A phenylalanine sits on one of our target's strands, its ring on the same face as a leucine-rich helix and a strand from near the start of the chain. That face belongs to a bacterial transcriptional regulator, perhaps just one domain of it, and our binder is a nanobody. Every complex we look at is a model, and every binding outcome is a prediction drawn from such models.

Here is the target: MDAVLIAKERTSLSEDAFYEIVVWQVPSPVPGSGHRFKYRLALVVRGECVLRYDNERGKGDHRHIGEREEPFAFTTLEALLTAFERDMERMLA

And here is the starting nanobody: QVQLQESGGGLVQAGGSLRLSCAASGRTFSDSIQGWYRQAPGKERELVATILSPNLLTYADSVRGRFTIARDNAKNTVYLQMNSLNPEDTAVYYCNALPWPEGYADGEIYWGQGTQVTVSS

Co-folded model of the target and the binder:
Amino acid sequence: MDAVLIAKERTSLSEDAFYEIVVWQVPSPVPGSGHRFKYRLALVVRGECVLRYDNERGKGDHRHIGEREEPFAFTTLEALLTAFERDMERMLA
Amino acid sequence: QVQLQESGGGLVQAGGSLRLSCAASGRTFSDSIQGWYRQAPGKERELVATILSPNLLTYADSVRGRFTIARDNAKNTVYLQMNSLNPEDTAVYYCNALPWPEGYADGEIYWGQGTQVTVSS
């Protein structure tokens, strides 16, 4: 079973802001996560990553909001994307 | 028995359009992540477009603005509308679906058999 790229997206929101989404389904559960989605979702504003959701590098499902890092409970990919979108709206408000 | 069947491929002149269909049978994929991929001879399979959620559609940079992915839940079918085709779009196109098993965040990916798209100059 091979890894499958599920989504890859980069979208400019303004001259100073863009977001990136990369999602893979991998053959085995991602280290620290109980599921096979490996992802990185990031909002970059003025060259700085101000919001990130990822589960790479063995830390499990977690998010970075500014300087704060915390775990979150993964349920579905749709719920993950909704949470990221909501947080982006807050960061850009 | 779960099956995905692509159709709508064929030969088309550069600048033309085709609409690919991916009909599913054996189960409903209305709550699934569904996508289109393509593979040209001698190249790796590449992602073309994905429906991640009803409100989030993604596209490869090479097709953005020319291709549109859409889903018709009543027909259990996903489409890829391809406009302004060029010879570099020539490939076998595959659809897939990643259904939610109950209670899980992931599941097994189902693949179609592929449909050939050939764009002549």
């Amino acid at each position: 079973m091979d890894a499958v790229l599920i989504a890859k997206e980069r979208t400019s929101l303004s001259e100073d802001a863009f977001y990136e989404i990369v999602v893979w389904q991998v053959p085995s559960p991602v280290p620290g996560s109980g599921h096979r989605f490996k992802y990185r979702l990031a909002l970059v504003v003025r060259g700085e990553c101000v919001l990130r959701y990822d589960n790479e590098r063995g830390k499990g499902d977690h998010r970075h909001i500014g300087e704060r890092e915390e775990p979150f409970a993964f349920t579905t990919l749709e719920a993950l994307l909704t949470a990221f979108e909501r947080d982006m709206e807050r960061m850009l408000a | 028995q779960v099956q995905l069947q692509e159709s709508g491929g064929g030969l088309v002149q550069a600048g033309g359009s085709l609409r690919l269909s991916c009909a599913a049978s054996g189960r409903t994929f209305s709550d699934s992540i569904q996508g289109w991929y393509r593979q040209a001879p001698g190249k790796e399979r590449e992602l073309v477009a994905t429906i991640l959620s009803p409100n989030l559609l993604t596209y490869a940079d090479s097709v953005r603005g020319r291709f549109t992915i859409a889903r018709d839940n009543a027909k259990n079918t996903v489409y890829l509308q391809m406009n302004s085709l060029n010879p570099e779009d020539t490939a076998v196109y595959y659809c897939n679906a990643l259904p939610w098993p109950e209670g899980y965040a992931d599941g097994e990916i189902y693949w179609g058999q592929g449909t050939q798209v050939t764009v002549s100059s």

Numbering runs straight along each chain, without an antibody scheme. The phenylalanine is target Phe37, and the binder's CDR3 lies against it. CDR2 and the framework follow target residues 4 to 9, while CDR1 and CDR2 meet the helix at target Leu77 and Leu81. Each mutant is built on the best design so far, the incumbent, and replaces it only by beating it.

We begin in CDR3 with L98A and G107E. Leu98 rests on target Phe37, and the Gly107 backbone hydrogen-bonds to target Gln25 and Arg36. The predicted loss is large. Ala98 holds no steady contact, Glu107 keeps only the Arg36 bond, and binder Asp106 loses its salt bridge to that arginine. Lost packing and a crowded loop could both contribute.

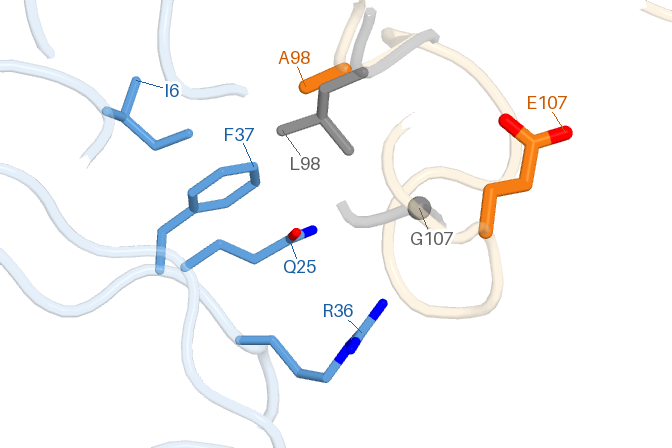
G107E and L98A near target Gln25, Arg36 and Phe37, with old side chains gray, new ones orange and target residues blue. Each close-up shows one of several predicted models, with close polar atoms joined by dashes; the text follows the consensus of the predictions, so the two can differ.

Also in CDR3, take Y104R and A105S. Tyr104 grazes target Thr75, and Ala105 lies against target His35. The score is essentially unmoved, so the incumbent stays. Arg104 is just as peripheral, and Ser105 shifts to target Phe74, apparently an even trade.

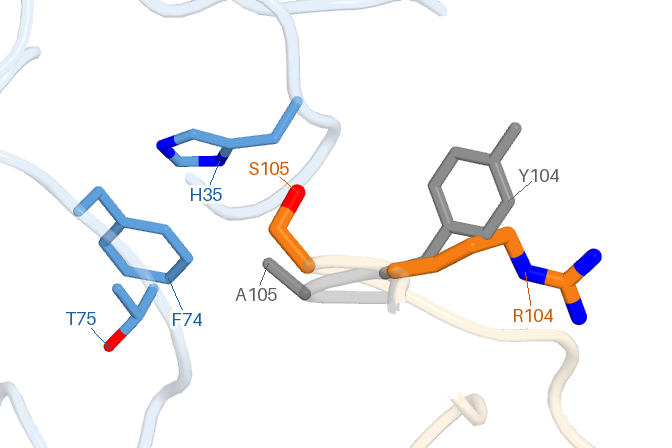
A105S and Y104R beside target His35, Phe74 and Thr75.

S53T changes a CDR2 serine with no steady target contact. This mutant is a better predicted binder and becomes the incumbent. Thr53 packs on target Leu81 and hydrogen-bonds to Glu85, which binder Leu56 now touches too. Threonine probably suits this helix by offering a methyl for the leucine and a hydroxyl for the glutamate.

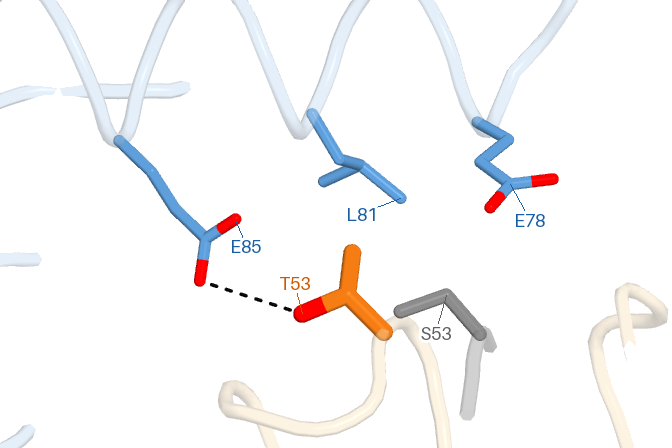
S53T with target Glu78, Leu81 and Glu85.

Now we pair T50V with W100P. In CDR2, Thr50 hydrogen-bonds to the backbone of target Ile6; in CDR3, Trp100 lies on target Thr76 and Glu78. The pair is superior by the score, and both carry forward. Val50 only brushes Ile6, Pro100 keeps Glu78, and binder Ile33, Leu47 and Thr58 pick up target Glu78, Ile6 and Ala7, respectively. Proline may stiffen the loop, but we cannot assign the credit.

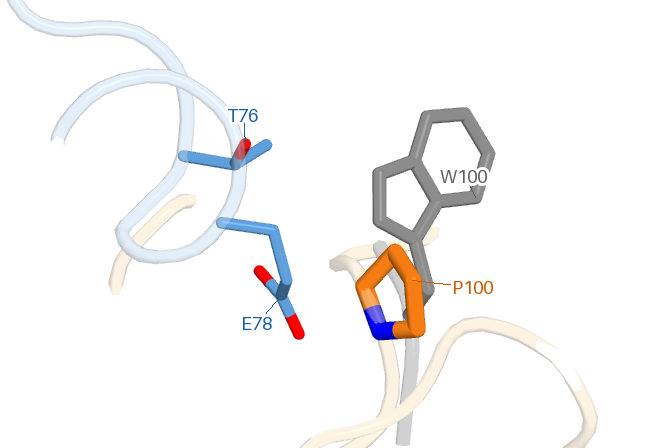
W100P beside target Thr76 and Glu78.

In CDR2, T53S and L57I replace the threonine bonded to target Glu85 and a leucine that skims target Glu9. We get a predicted loss. Ile57 stays marginal while Ser53 nearly lets go of Glu85, so reversing the earlier substitution is the likelier cause.

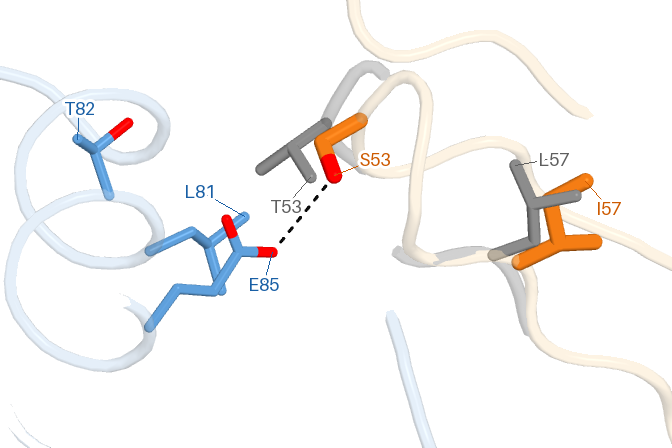
T53S and L57I, with target Leu81, Thr82 and Glu85.

Consider L56V with I109L. Leu56 in CDR2 covers target Tyr19 and Ile21, and Ile109 in CDR3 covers target Val4 and Gln25. This is a poorer predicted binder. Val56 trades Ile21 for Glu85, and Leu109 trades Gln25 for Ile6. Both remain hydrophobic, so shape seems to matter.

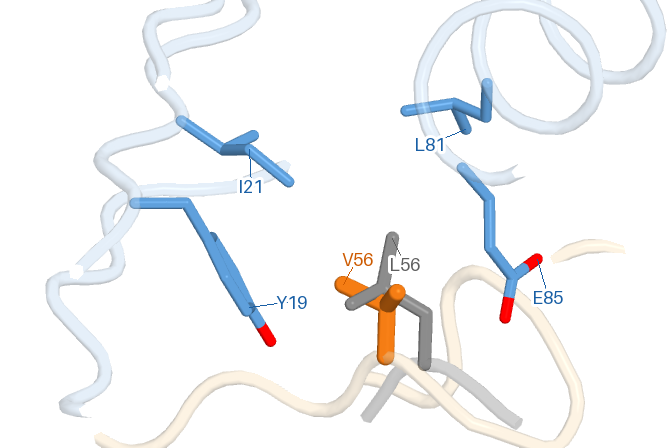
L56V among target Tyr19, Ile21, Leu81 and Glu85.

L52Y comes with E108Q. Leu52 in CDR2 sits between target Ala7 and Leu81, while Glu108 in CDR3 has no lasting partner. The mutant is far inferior by the score. Gln108 remains unengaged. Tyr52 adds packing and a backbone hydrogen bond at target Ile6, but binder Leu47 and Thr58 lose strand contacts, as though the ring pushes its neighbors aside.

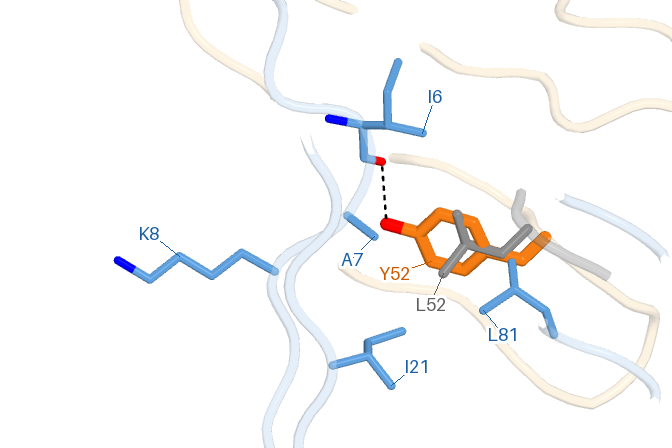
L52Y with target Ile6, Ala7, Ile21 and Leu81.

Next come T58S and L98Q. Thr58 in CDR2 packs on target Ala7 and Glu9 and hydrogen-bonds to Glu9 and the Lys8 backbone; Leu98 rests on target Phe37. Predicted binding falls. Ser58 keeps both bonds, though not the Ala7 contact, while Gln98 hardly touches Phe37. I suspect a polar amide is a poor partner for that ring.

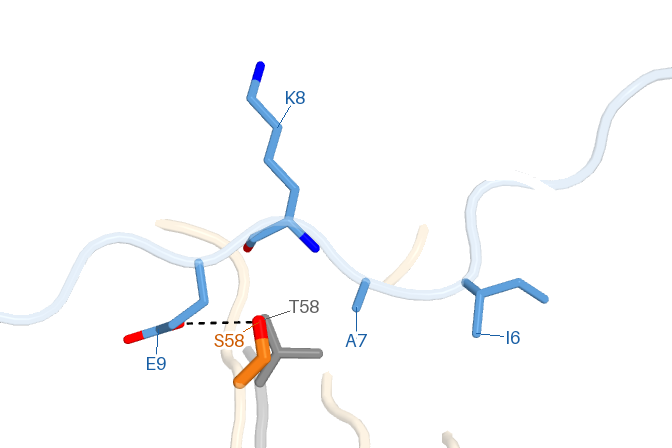
T58S along target Ile6, Ala7, Lys8 and Glu9.

I33V, V50T and D106P touch all three CDRs. Ile33 packs on target Leu77 and Glu78, Val50 brushes target Ile6, and Asp106 lies on target His35 and Arg36, bonding to the latter's backbone. The result is a predicted loss. Thr50 regains its Ile6 bond, but Val33 drops Glu78 and Pro106 loses its bond and most of its packing, which may outweigh that.

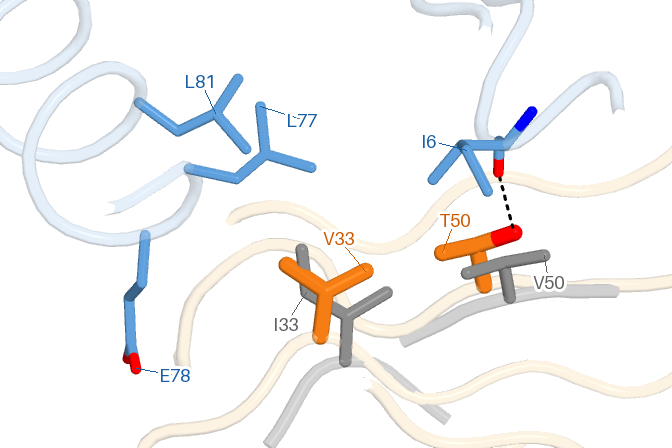
I33V and V50T near target Ile6, Leu77, Glu78 and Leu81.

L57F and Y59R alter CDR2 residues that only skim the target, at Glu9 and, for Tyr59, Lys8 as well. The prediction is level, and we keep the incumbent. Both new side chains are equally aloof, presumably pointing away from the interface.

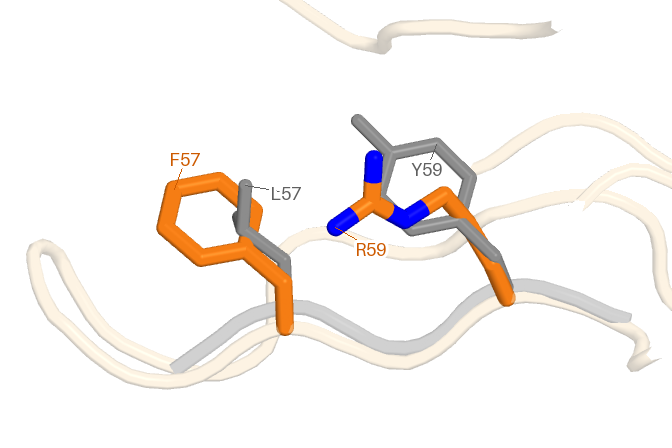
Y59R and L57F, with no target residue close enough to draw.

Then we have D31S, L52H and L56I. Asp31 in CDR1 grazes target Glu78, Leu52 packs on target Ala7 and Leu81, and Leu56 on target Tyr19 and Ile21. The trio is inferior by the score. Ser31 changes little and His52 adds target Ile6, but Ile56 leaves both partners for Glu85, and binder Thr58 loses its hydrogen bonds. Disturbed hydrophobic packing in CDR2 is a plausible cause.

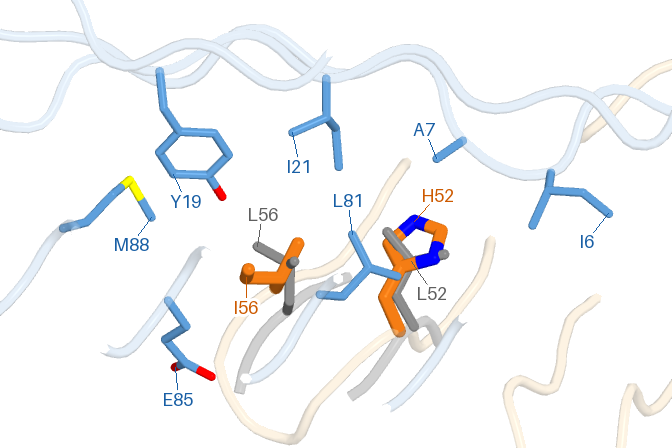
L52H and L56I among target Ile6, Ala7, Tyr19, Ile21, Leu81 and Glu85.

T53S returns, now with N55R. Thr53 packs on and bonds to target Glu85, which its CDR2 neighbor Asn55 scarcely reaches. The mutant is a poorer predicted binder. Arg55 forms salt bridges with target Glu85 and Glu89, but Ser53 keeps only its bond, and binder Leu52 leaves target Leu81. The new charge pairs apparently do not repay the lost packing.

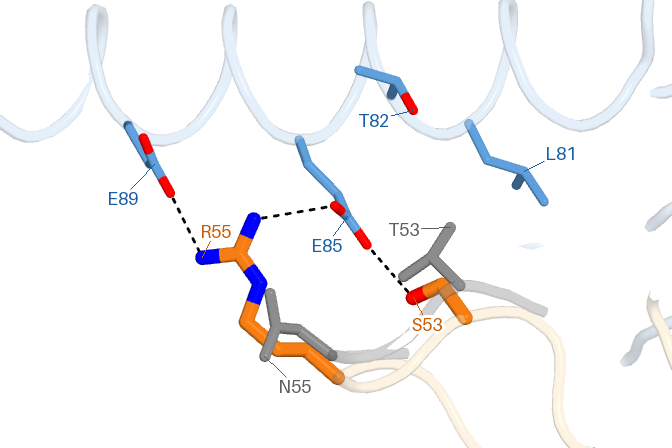
T53S and N55R facing target Leu81, Glu85 and Glu89.

Now combine V50T, T58A and P101K. Val50 brushes target Ile6, Thr58 bonds to target Lys8 and Glu9, and Pro101 in CDR3 grazes target Thr76. This is a predicted gain, and all three enter the incumbent. Thr50 bonds to the Ile6 backbone and packs on Ala7, Ala58 keeps only Glu9 packing, and Lys101 lies along target Thr75 and Thr76. Binder Ile33 also gains a backbone bond to target Glu78. No substitution is isolated, but the bonds from position 58 look dispensable.

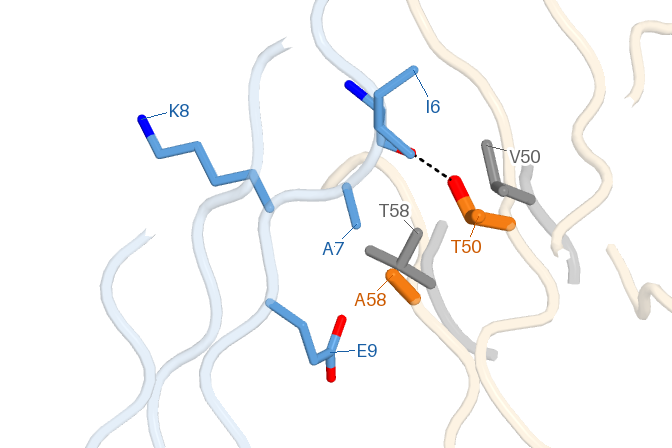
T58A and V50T along target Ile6, Ala7, Lys8 and Glu9.

L56Y stands alone, replacing a leucine that now packs on target Tyr19 and Glu85. We see a large predicted loss. Tyr56 hydrogen-bonds to target Glu9 and Tyr19 and packs widely, yet binder Ile33 loses target Glu78 and Thr50 loses target Ala7. Fitting the ring seems to shift the rest of the binder.

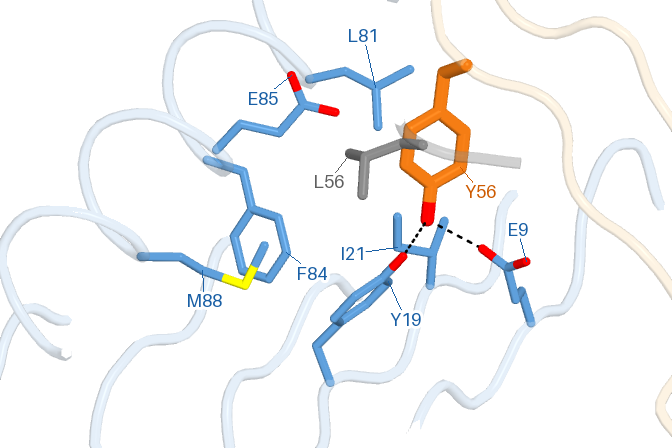
L56Y among target Glu9, Tyr19, Ile21, Leu81 and Glu85.

With L98F we replace a leucine now touching both target Phe37 and Leu77. The mutant is inferior by the score. Phe98 packs on target Ile6 instead, and binder Tyr104, by now settled on target Phe37 and Phe74, loses both. This spot appears to need leucine's shape as well as its hydrophobicity.

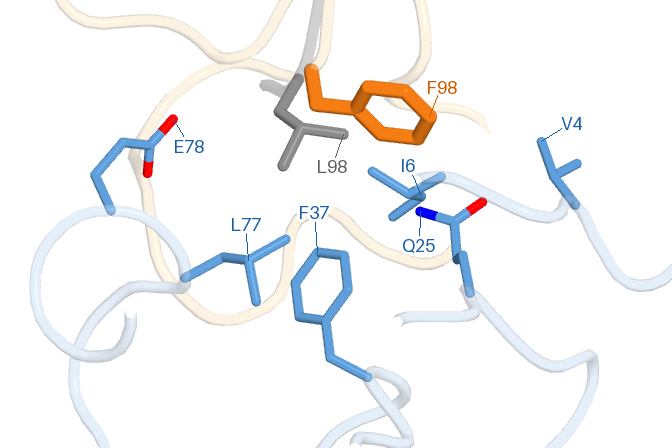
L98F with target Ile6, Phe37 and Leu77.

Take N55F, L98K and G107Y together. Asn55 scarcely reaches target Glu85, Leu98 spans target Phe37 and Leu77, and the Gly107 backbone bonds to target Gln25. Predicted binding drops sharply. Phe55 packs on Glu85, Lys98 moves to target Ile6, and Tyr107 packs on Gln25 and Phe37 without the bond. A charge in the hydrophobic patch and bulk at the glycine are both suspects.

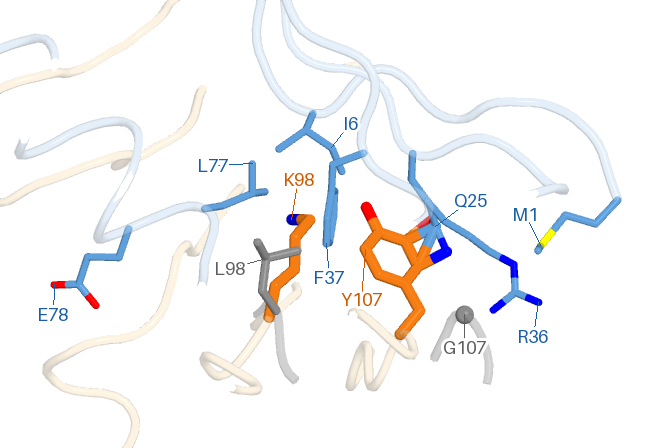
L98K and G107Y near target Ile6, Gln25, Phe37 and Leu77.

L56K and G107L replace the leucine on target Tyr19 and Glu85 and the glycine bonded to target Gln25. This is a much poorer predicted binder. Lys56 gains a salt bridge to target Glu9 and a bond to Tyr19, but binder Thr53 loses its Glu85 bond, and Leu107 makes only glancing contact. Again, the loop may have no room for a side chain at 107.

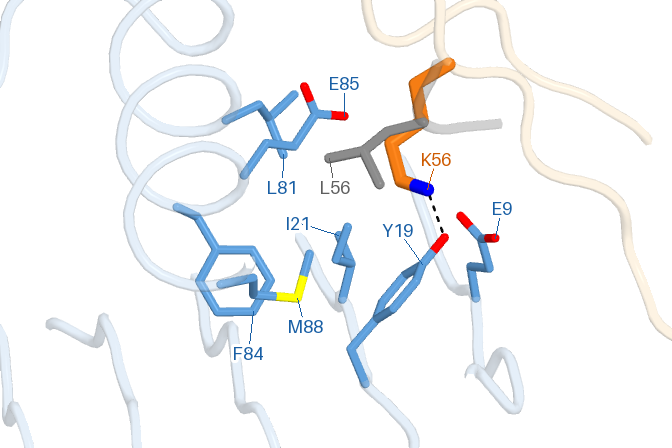
L56K among target Glu9, Tyr19, Ile21 and Glu85.

Now try T50I, N55Y and Y104N. Thr50 bonds to target Ile6 and packs on Ala7, and Asn55 grazes target Glu85. Tyr104 packs on target Phe37, Phe74 and Thr76 and bonds to the Leu77 backbone. The predicted loss is large. Ile50 and Tyr55 merely pack on Ile6 and Glu85, and Asn104 holds nothing steadily. Tyr104 was replaceable when peripheral, but in this pose its ring probably matters.

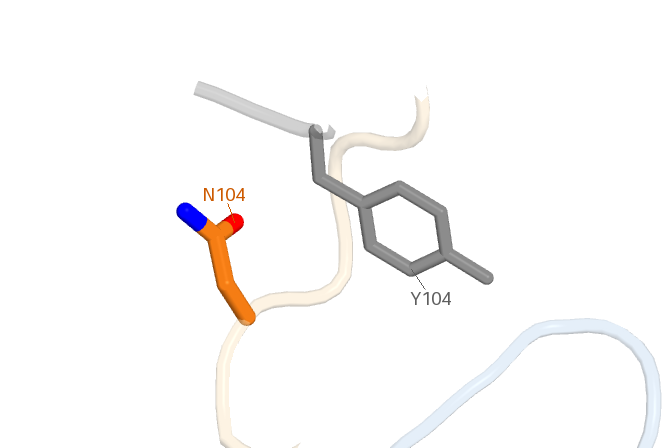
Y104N, with the old binder laid onto the new pose and no target residue close enough to draw.

The best design, then, is the incumbent carrying S53T, T58A, W100P and P101K, with position 50 back at threonine. It is far superior to the start by the score, and its interface is modeled with confidence.

Here is its sequence: QVQLQESGGGLVQAGGSLRLSCAASGRTFSDSIQGWYRQAPGKERELVATILTPNLLAYADSVRGRFTIARDNAKNTVYLQMNSLNPEDTAVYYCNALPPKEGYADGEIYWGQGTQVTVSS

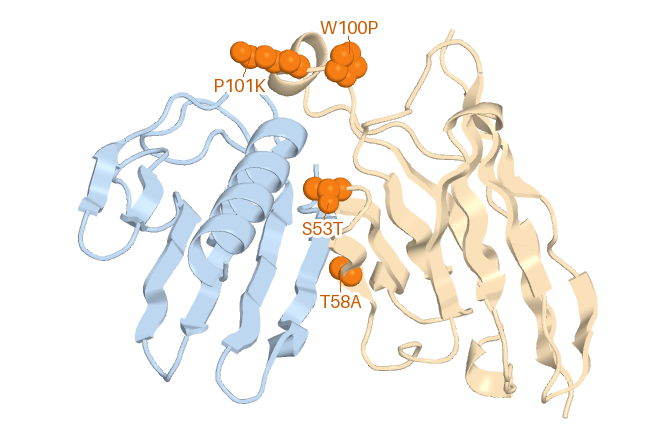
The final complex, target pale blue and binder pale orange, with side chains that differ from the start as orange spheres.

So what does this target want? The predictions favor leucine at binder position 98, against target Phe37 and Leu77, with Tyr104 alongside. They favor leucines at 52 and 56, over target Ala7, Ile21, Leu81 and Tyr19, and threonine at 53 for target Leu81 and Glu85. Binder Ile33 meets the helix, while Tyr37, Leu47, Thr50, Ile109 and Trp111 line target residues 4 to 7, and Arg64 pairs with target Glu9. Glycine looks safest at 107, although its replacements were never tested alone, and 57 and 59 seem tolerant.

The predictions argue against swapping those leucines for rings, charges or shorter side chains. Above all, they discourage adding a hydrogen bond or salt bridge at the expense of the packing around it.